# Changing a minibinder against a 14-3-3 protein

The surface this binder covered was a long, largely helical stretch of a 14-3-3 domain-containing protein, where arginines and lysines lay among hydrophobic side chains and small polar groups. The binder was a 69-residue miniprotein that met this surface with its second helix. All structures and binding outcomes described here came from computation, and none was measured.

Target sequence: MSPAESSREDNVYMAKLAEQAERYEEMVEFMEKVAKTVNVEELTVEERNLLSVAYKNVIGARRASWRIISSIEQKEESRGNEDHVSLIKKYRGKVEAELSKICDGILQLLDSHLVPSTTIAESKVFYLKMKGDYHRLGLALNFSVFYYEIVNSPDRACSLAKQEDAGDEIKEAPKHESGGQE

Starting binder: SMLKYIIAFIKVFAKYGKKFLDLIKNGGSRKEFKLALKRFLFELDNIIWDMLMGESDEDLEERRRRRRQ

Predicted complex (target, then binder):
């Protein structure tokens, strides 16, 4: 058994342990190491599912945080607490950036390592489906930011709508809250 | 299955349809309409994300297999 094979087996074991311990950021780290060894051997069905589970949990946790932060932002806005709303918007933006980075991370693994490594059609279909899923999540995040800006700033929403055809938008938290809405 | 998401969408549209009609009848302010619209879009976005993050039958079967090992 080569050192690379032993290290891969250890990383798979540690990913399973991290899953049981609900330490999903570390689970992603272990499975990224496994994914980068596909030049030696393609991922097994088990390894592919562990990778998928790891990323879904990390993304899910950030989305859950985003929901809570957004809900509190709406409550503080209705109360007129502008200083709090400003702080909350910055914090929401940090979580949105983390979500974007995580989605980009799995897409980069798919493009650079996993899709190029496939030798059979079934594996290629699996990874292309997975790539599509994470692209849809990235678009959903961009749309969440976009419609939020529409509600808060009609002039900005109009400007952003014109920019959609230029390519993927790197979203940031809306900077202006005052509504010019119906 | 998809049925639970369809039901969730119907509930959100019914809830906010009633809310917007009430605002129209009662002469709701611009702020009230903006807030209602934001909450409506927020609830729709949550359902969309739940759909995208939902486990497939294949994912559930694989998880059950791992737990048996």

Each candidate was made from the best design so far, called the parent, and compared with it.

1. With the parent as the baseline, Leu60→Asn kept predicted affinity about level. The binder's leucine had no consistent partner, and the asparagine only grazed target Val53 and Lys56. The binder shifted, bringing its Ser56 against target Lys56, but this gave no clear advantage and the change was dropped.

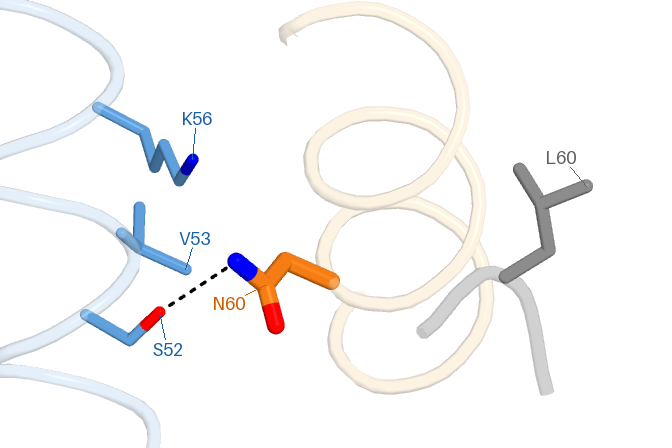
Leu60→Asn near target Ser52, Val53 and Lys56, with the old binder laid onto the new pose, the old side chain in gray, the new one in orange and target residues in blue. The close-ups each come from a single predicted structure, whose polar contacts are dashed; the discussion ignores those that don't recur across predictions.

2. When Phe42→Ser, Glu62→Leu and Arg66→Lys were made together, predicted binding went down. Binder Phe42 had rested against target Trp66, Arg67, Ser70 and Ser71, whereas serine, in a shifted pose, merely brushed target Tyr147. Binder position 66 lost its salt bridge to target Glu19, and position 62 had no lasting contact in either form. Losing the ring or the salt bridge could explain the decline, but the changes were not tested separately.

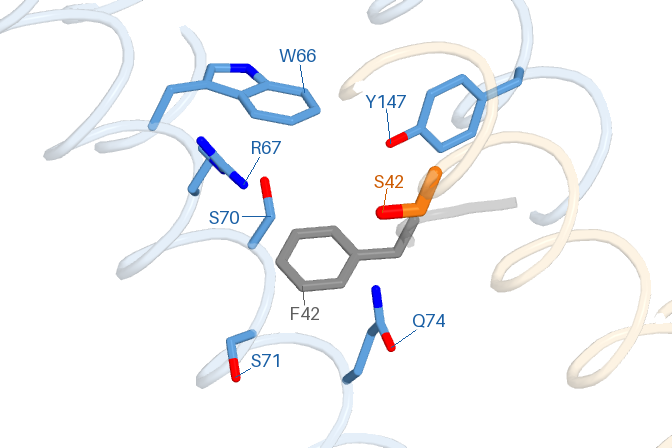
Phe42→Ser with target Trp66, Arg67, Ser70, Ser71, Gln74 and Tyr147.

3. Lys34→Leu appeared to leave the binder about as potent as the parent in modelled binding. The lysine had leaned on target Val151, while the leucine made only glancing contact with it as the pose moved. A more hydrophobic side chain thus brought no closer packing, and the parent stayed.

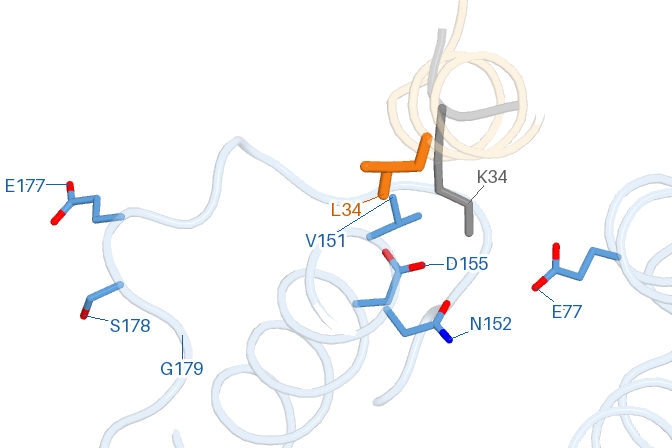
Lys34→Leu with nearby target residues including Glu77, Val151, Asn152 and Asp155.

4. With Asp45→Tyr included, the binder was predicted to underperform the parent by a wide margin. The aspartate had formed a salt bridge with target Arg63, hydrogen-bonded to Ser144 and lain against Tyr147. The candidate could not be placed reliably on the target, so its contacts are unknown. Probably a bulky, neutral ring could not stand in for a small carboxylate at this polar site.

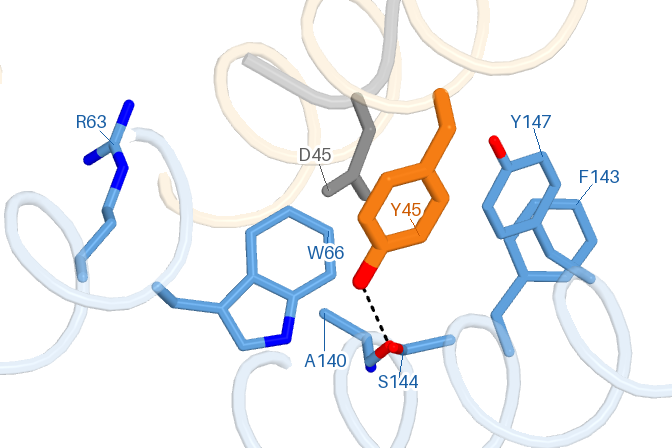
Asp45→Tyr with target Arg63, Trp66, Ala140, Phe143, Ser144 and Tyr147.

5. Arg63→Tyr made the binder more potent in predicted binding. The binder's arginine had found no regular partner, but the tyrosine settled against target Asn49. Binder Arg67 also gained a salt bridge to target Glu19, although binder Lys38 lost its packing on target Gln74. The ring may have helped seat this end of the helix. This candidate became the parent.

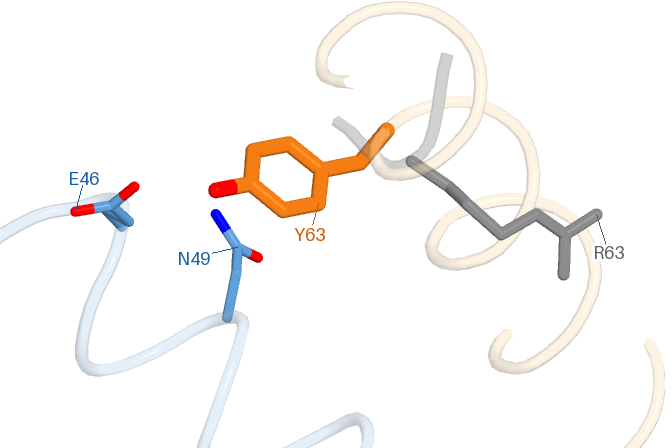
The binder's Arg63→Tyr beside target Glu46 and Asn49.

6. Taking the new parent as the baseline, Phe42→Trp raised computed affinity. Like phenylalanine, tryptophan lay against target Trp66, Arg67, Ser71 and Gln74, but it turned the packing contact with Ser70 into a hydrogen bond. Nearby, binder Arg39 gained a hydrogen bond to target Gln74, while binder Asn46 lost a backbone hydrogen bond with target Arg67. An indole offers both a broad face and an NH donor, which plausibly suited this partly polar patch. The change was carried forward.

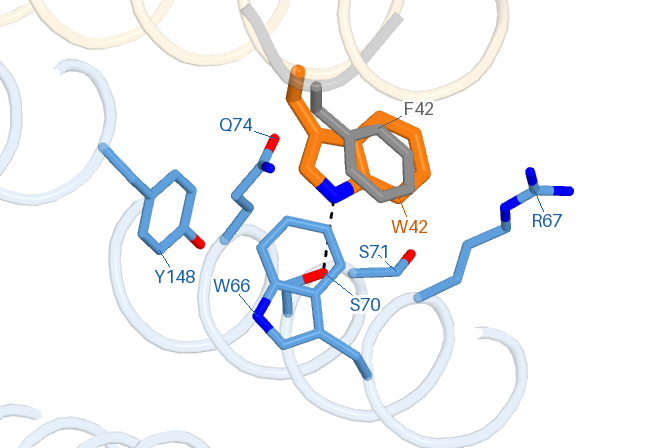
Phe42→Trp with target Trp66, Arg67, Ser70, Ser71, Gln74 and Tyr148.

7. When Arg30→Glu was made, predicted binding stayed about where it was. Neither side chain engaged the target consistently in this parent, which probably explains why reversing the charge mattered so little. The hydrogen bond from binder Arg39 to target Gln74 disappeared without evident cost. The change was not kept.

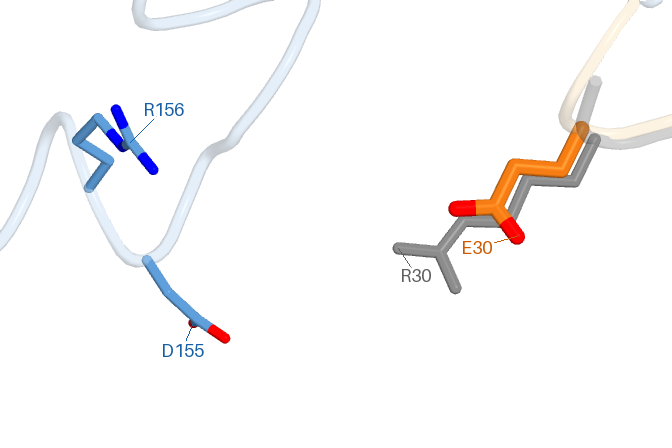
Arg30→Glu with target Asp155 and Arg156.

8. Lys38→Arg appeared to make the binder less potent than the parent in modelled binding. Arginine preserved the salt bridge to target Glu77 and the hydrogen bond to Asn152, but lacked lysine's packing against Tyr148 and Asn152. Binder Leu35 also came away from target Ser78, and binder Arg39 lost its bond to target Gln74. The broader guanidinium group may have fitted less neatly in this parent, which was retained.

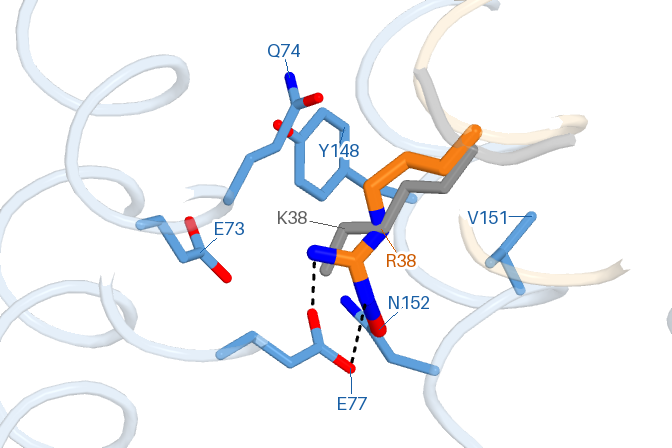
Lys38→Arg with target Glu73, Gln74, Glu77, Tyr148, Val151 and Asn152.

9. Carrying Arg39→Gln, the binder was expected to fall behind the parent. Glutamine did not take over arginine's hydrogen bond to target Gln74 or find another partner. Binder Trp42 also lost its hydrogen bond to target Ser70, and binder Leu35 left target Glu77 and Ser78. Since the Gln74 bond had vanished harmlessly in candidate 7, this wider loosening seems the likelier cause.

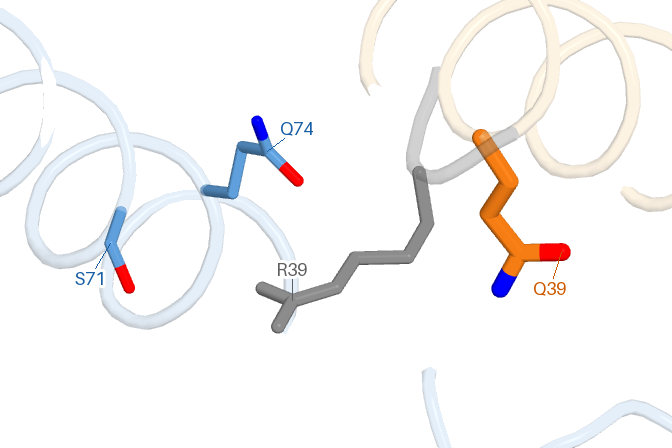
Arg39→Gln beside target Ser71 and Gln74.

10. Asp57→Ser rendered the binder less potent in predicted binding. The aspartate had formed a salt bridge with target Lys56, whereas the shorter, uncharged serine held on to nothing. Binder Tyr63 picked up a contact with target Leu50, but that apparently did not make up for the lost charge pair and other contacts lost along the helix.

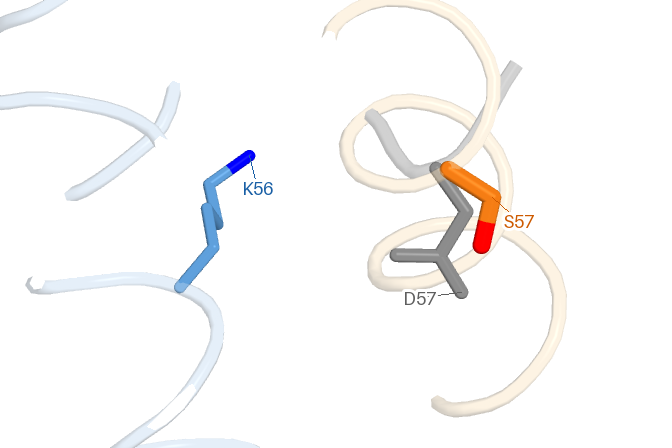
Asp57→Ser beside target Lys56.

11. Against the current parent, Asp45→Tyr sharply lowered predicted affinity. The change removed the carboxylate that had bonded to target Arg63 and Ser144, and once again no trustworthy arrangement of the complex emerged. The gains at binder positions 42 and 63 had evidently not made tyrosine tolerable here.

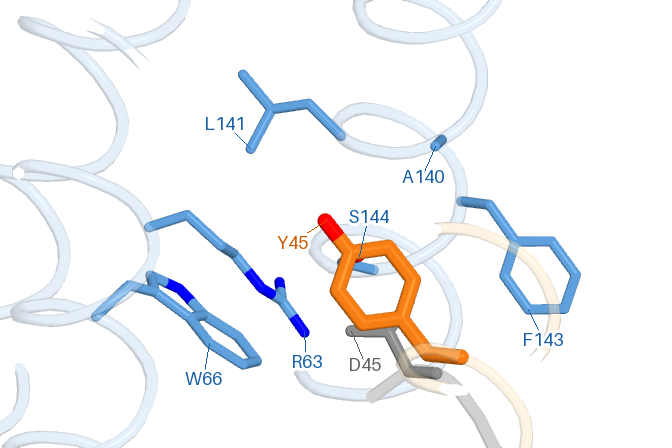
Asp45→Tyr, with the candidate laid onto the earlier design's pose, among target Arg63, Trp66, Ala140, Leu141, Phe143 and Ser144.

12. When Leu35→Glu was made, computed binding fell. Leucine had sat against target Glu77 and Ser78, while glutamate kept no stable contact. The binder shifted, and its Arg39 and Trp42 lost their hydrogen bonds to target Gln74 and Ser70, respectively. Repulsion between the new carboxylate and target Glu77 is a reasonable explanation.

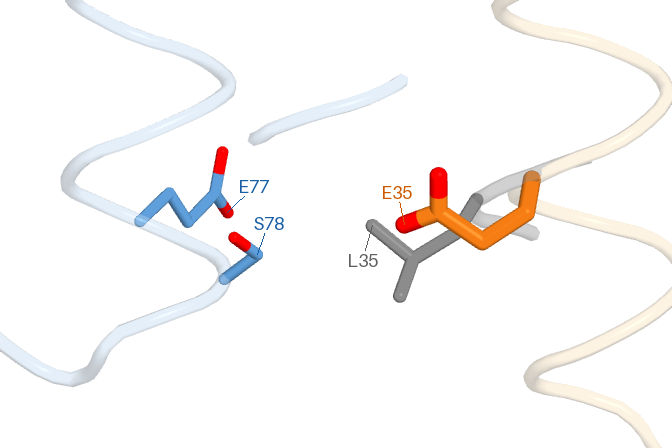
Leu35→Glu beside target Glu77 and Ser78.

13. Lys38→Arg, Ser56→Ile and Leu60→Asn together appeared to make the binder more potent than the parent in modelled binding. Binder Ser56 had touched only target Lys56; isoleucine gave up a hydrogen bond there but packed against target Lys56, Asp133, Tyr134 and Leu137. Binder Leu60 had by now been resting on target Val53 and Lys56; asparagine stayed against Val53 and added a hydrogen bond to target Ser52 and a backbone hydrogen bond with target Asn49. Binder Arg38 maintained the links to target Glu77 and Asn152. Broader packing and new polar bonds probably outweighed the approach of binder Glu55 and Asp59 to the similarly charged target Asp133, though this candidate alone could not divide the credit. All three changes passed into the new parent.

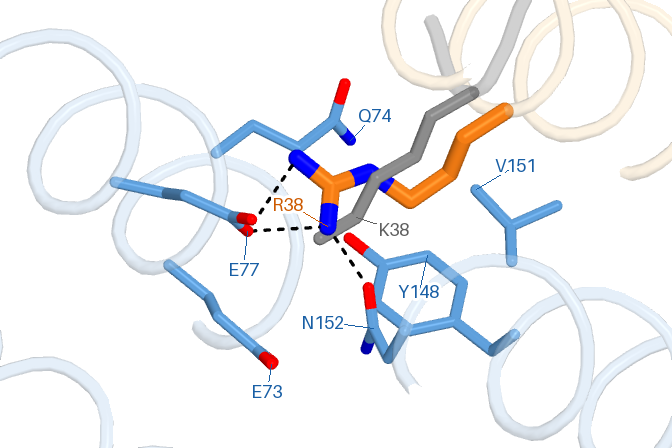
Lys38→Arg with target Glu73, Gln74, Glu77, Tyr148, Val151 and Asn152.

14. With the reversal Arg38→Lys included, the binder was predicted to track the parent closely. Both side chains paired with target Glu77, hydrogen-bonded to Asn152 and lay against Tyr148 and Val151, and lysine also reached Gln74. This suggested that the preceding gain came from binder Ile56, Asn60 or both. Asn60 alone had done little in candidate 1, but in a different parent. Arg38 stayed in place.

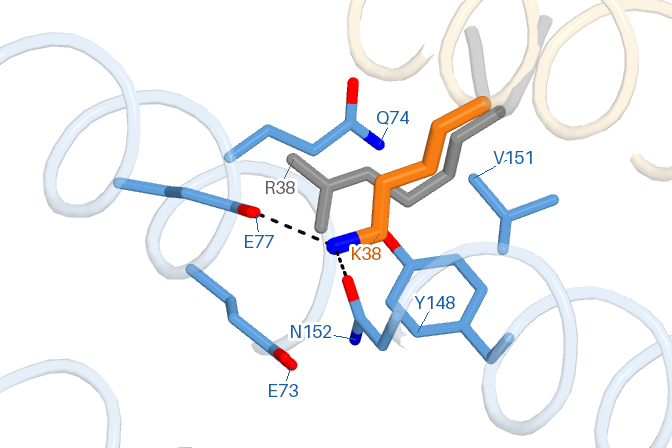
Arg38→Lys with target Glu73, Gln74, Glu77, Tyr148, Val151 and Asn152.

15. Trp49→Glu left the binder far less potent in predicted binding. The tryptophan had covered target Ile59, Arg63, Leu137, Ala140 and Leu141. Glutamate no longer reached Ile59 or Leu137, and it bonded to target Arg63 and Ser144 while binder Asp45 lost its bonds to those same residues. The new acid thus seems to have displaced an existing polar network while putting charge into a largely hydrophobic patch.

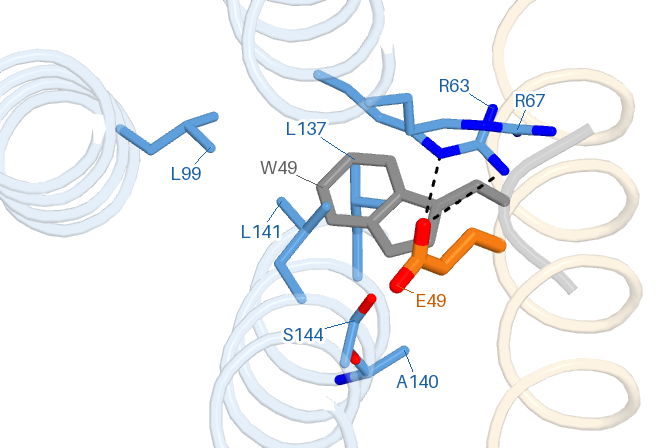
Trp49→Glu with target Arg63, Arg67, Leu99, Leu137, Ala140, Leu141 and Ser144.

16. Relative to the parent, Asp50→Gln held computed affinity near baseline. The aspartate's salt bridge to target Arg67 was lost, and glutamine made no persistent contact. Binder Asp45 gained a salt bridge to that same arginine, however, which may have compensated. The change was not adopted.

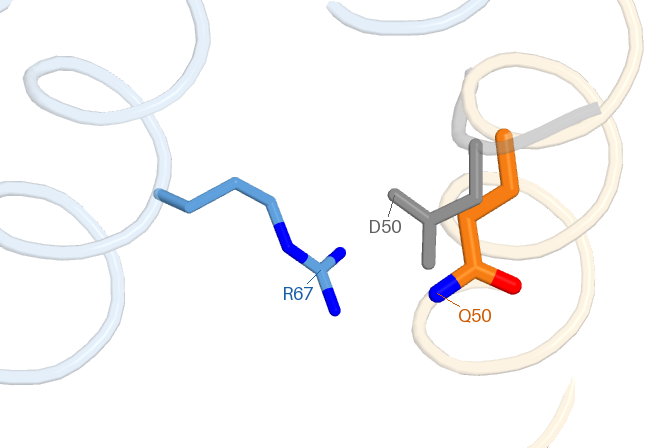
Asp50→Gln beside target Arg67.

The best design overall was candidate 13, which carried Lys38→Arg, Phe42→Trp, Ser56→Ile, Leu60→Asn and Arg63→Tyr. Its interface was modelled with confidence, and it was predicted to bind far better than the starting design.

Final binder: SMLKYIIAFIKVFAKYGKKFLDLIKNGGSRKEFKLALRRFLWELDNIIWDMLMGEIDEDNEEYRRRRRQ

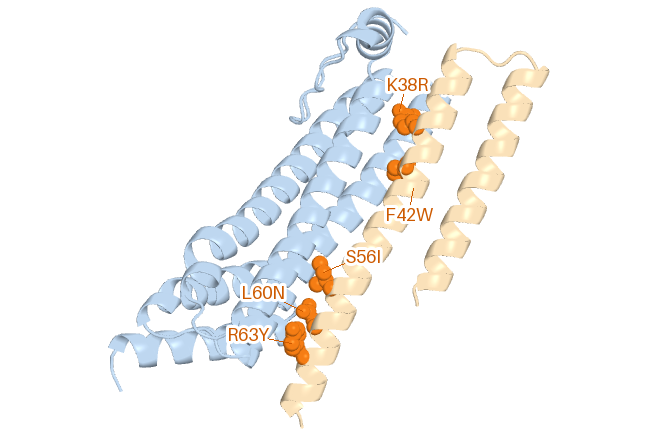
The whole final complex, with the target in pale blue, the binder in pale orange and the side chains that differ from the start as orange spheres.

Against this target, the predictions favored a helix anchored by binder positions 42, 45 and 49. Position 42 did best with tryptophan, which could both pack and hydrogen-bond to target Ser70. Position 45 suited a small acid facing target Arg63 and Ser144, and position 49 a large aromatic over target Ile59, Leu137, Ala140 and Leu141. Further along the binder, the models favored an acid at 57 for target Lys56, tyrosine at 63, and the combination of hydrophobic Ile56 with polar Asn60. Toward the other end, they preferred arginine to glutamine at 39, while either lysine or arginine at 38 served target Glu77 in the final design.

The predictions argued most strongly against a bulky ring at binder position 45 or an acid at 49, and also against an acid at 35, next to target Glu77. The changes tried at binder positions 30, 34 and 50 made little difference. A new salt bridge was no bargain in these models when it cost hydrophobic packing and took a neighbor's partner.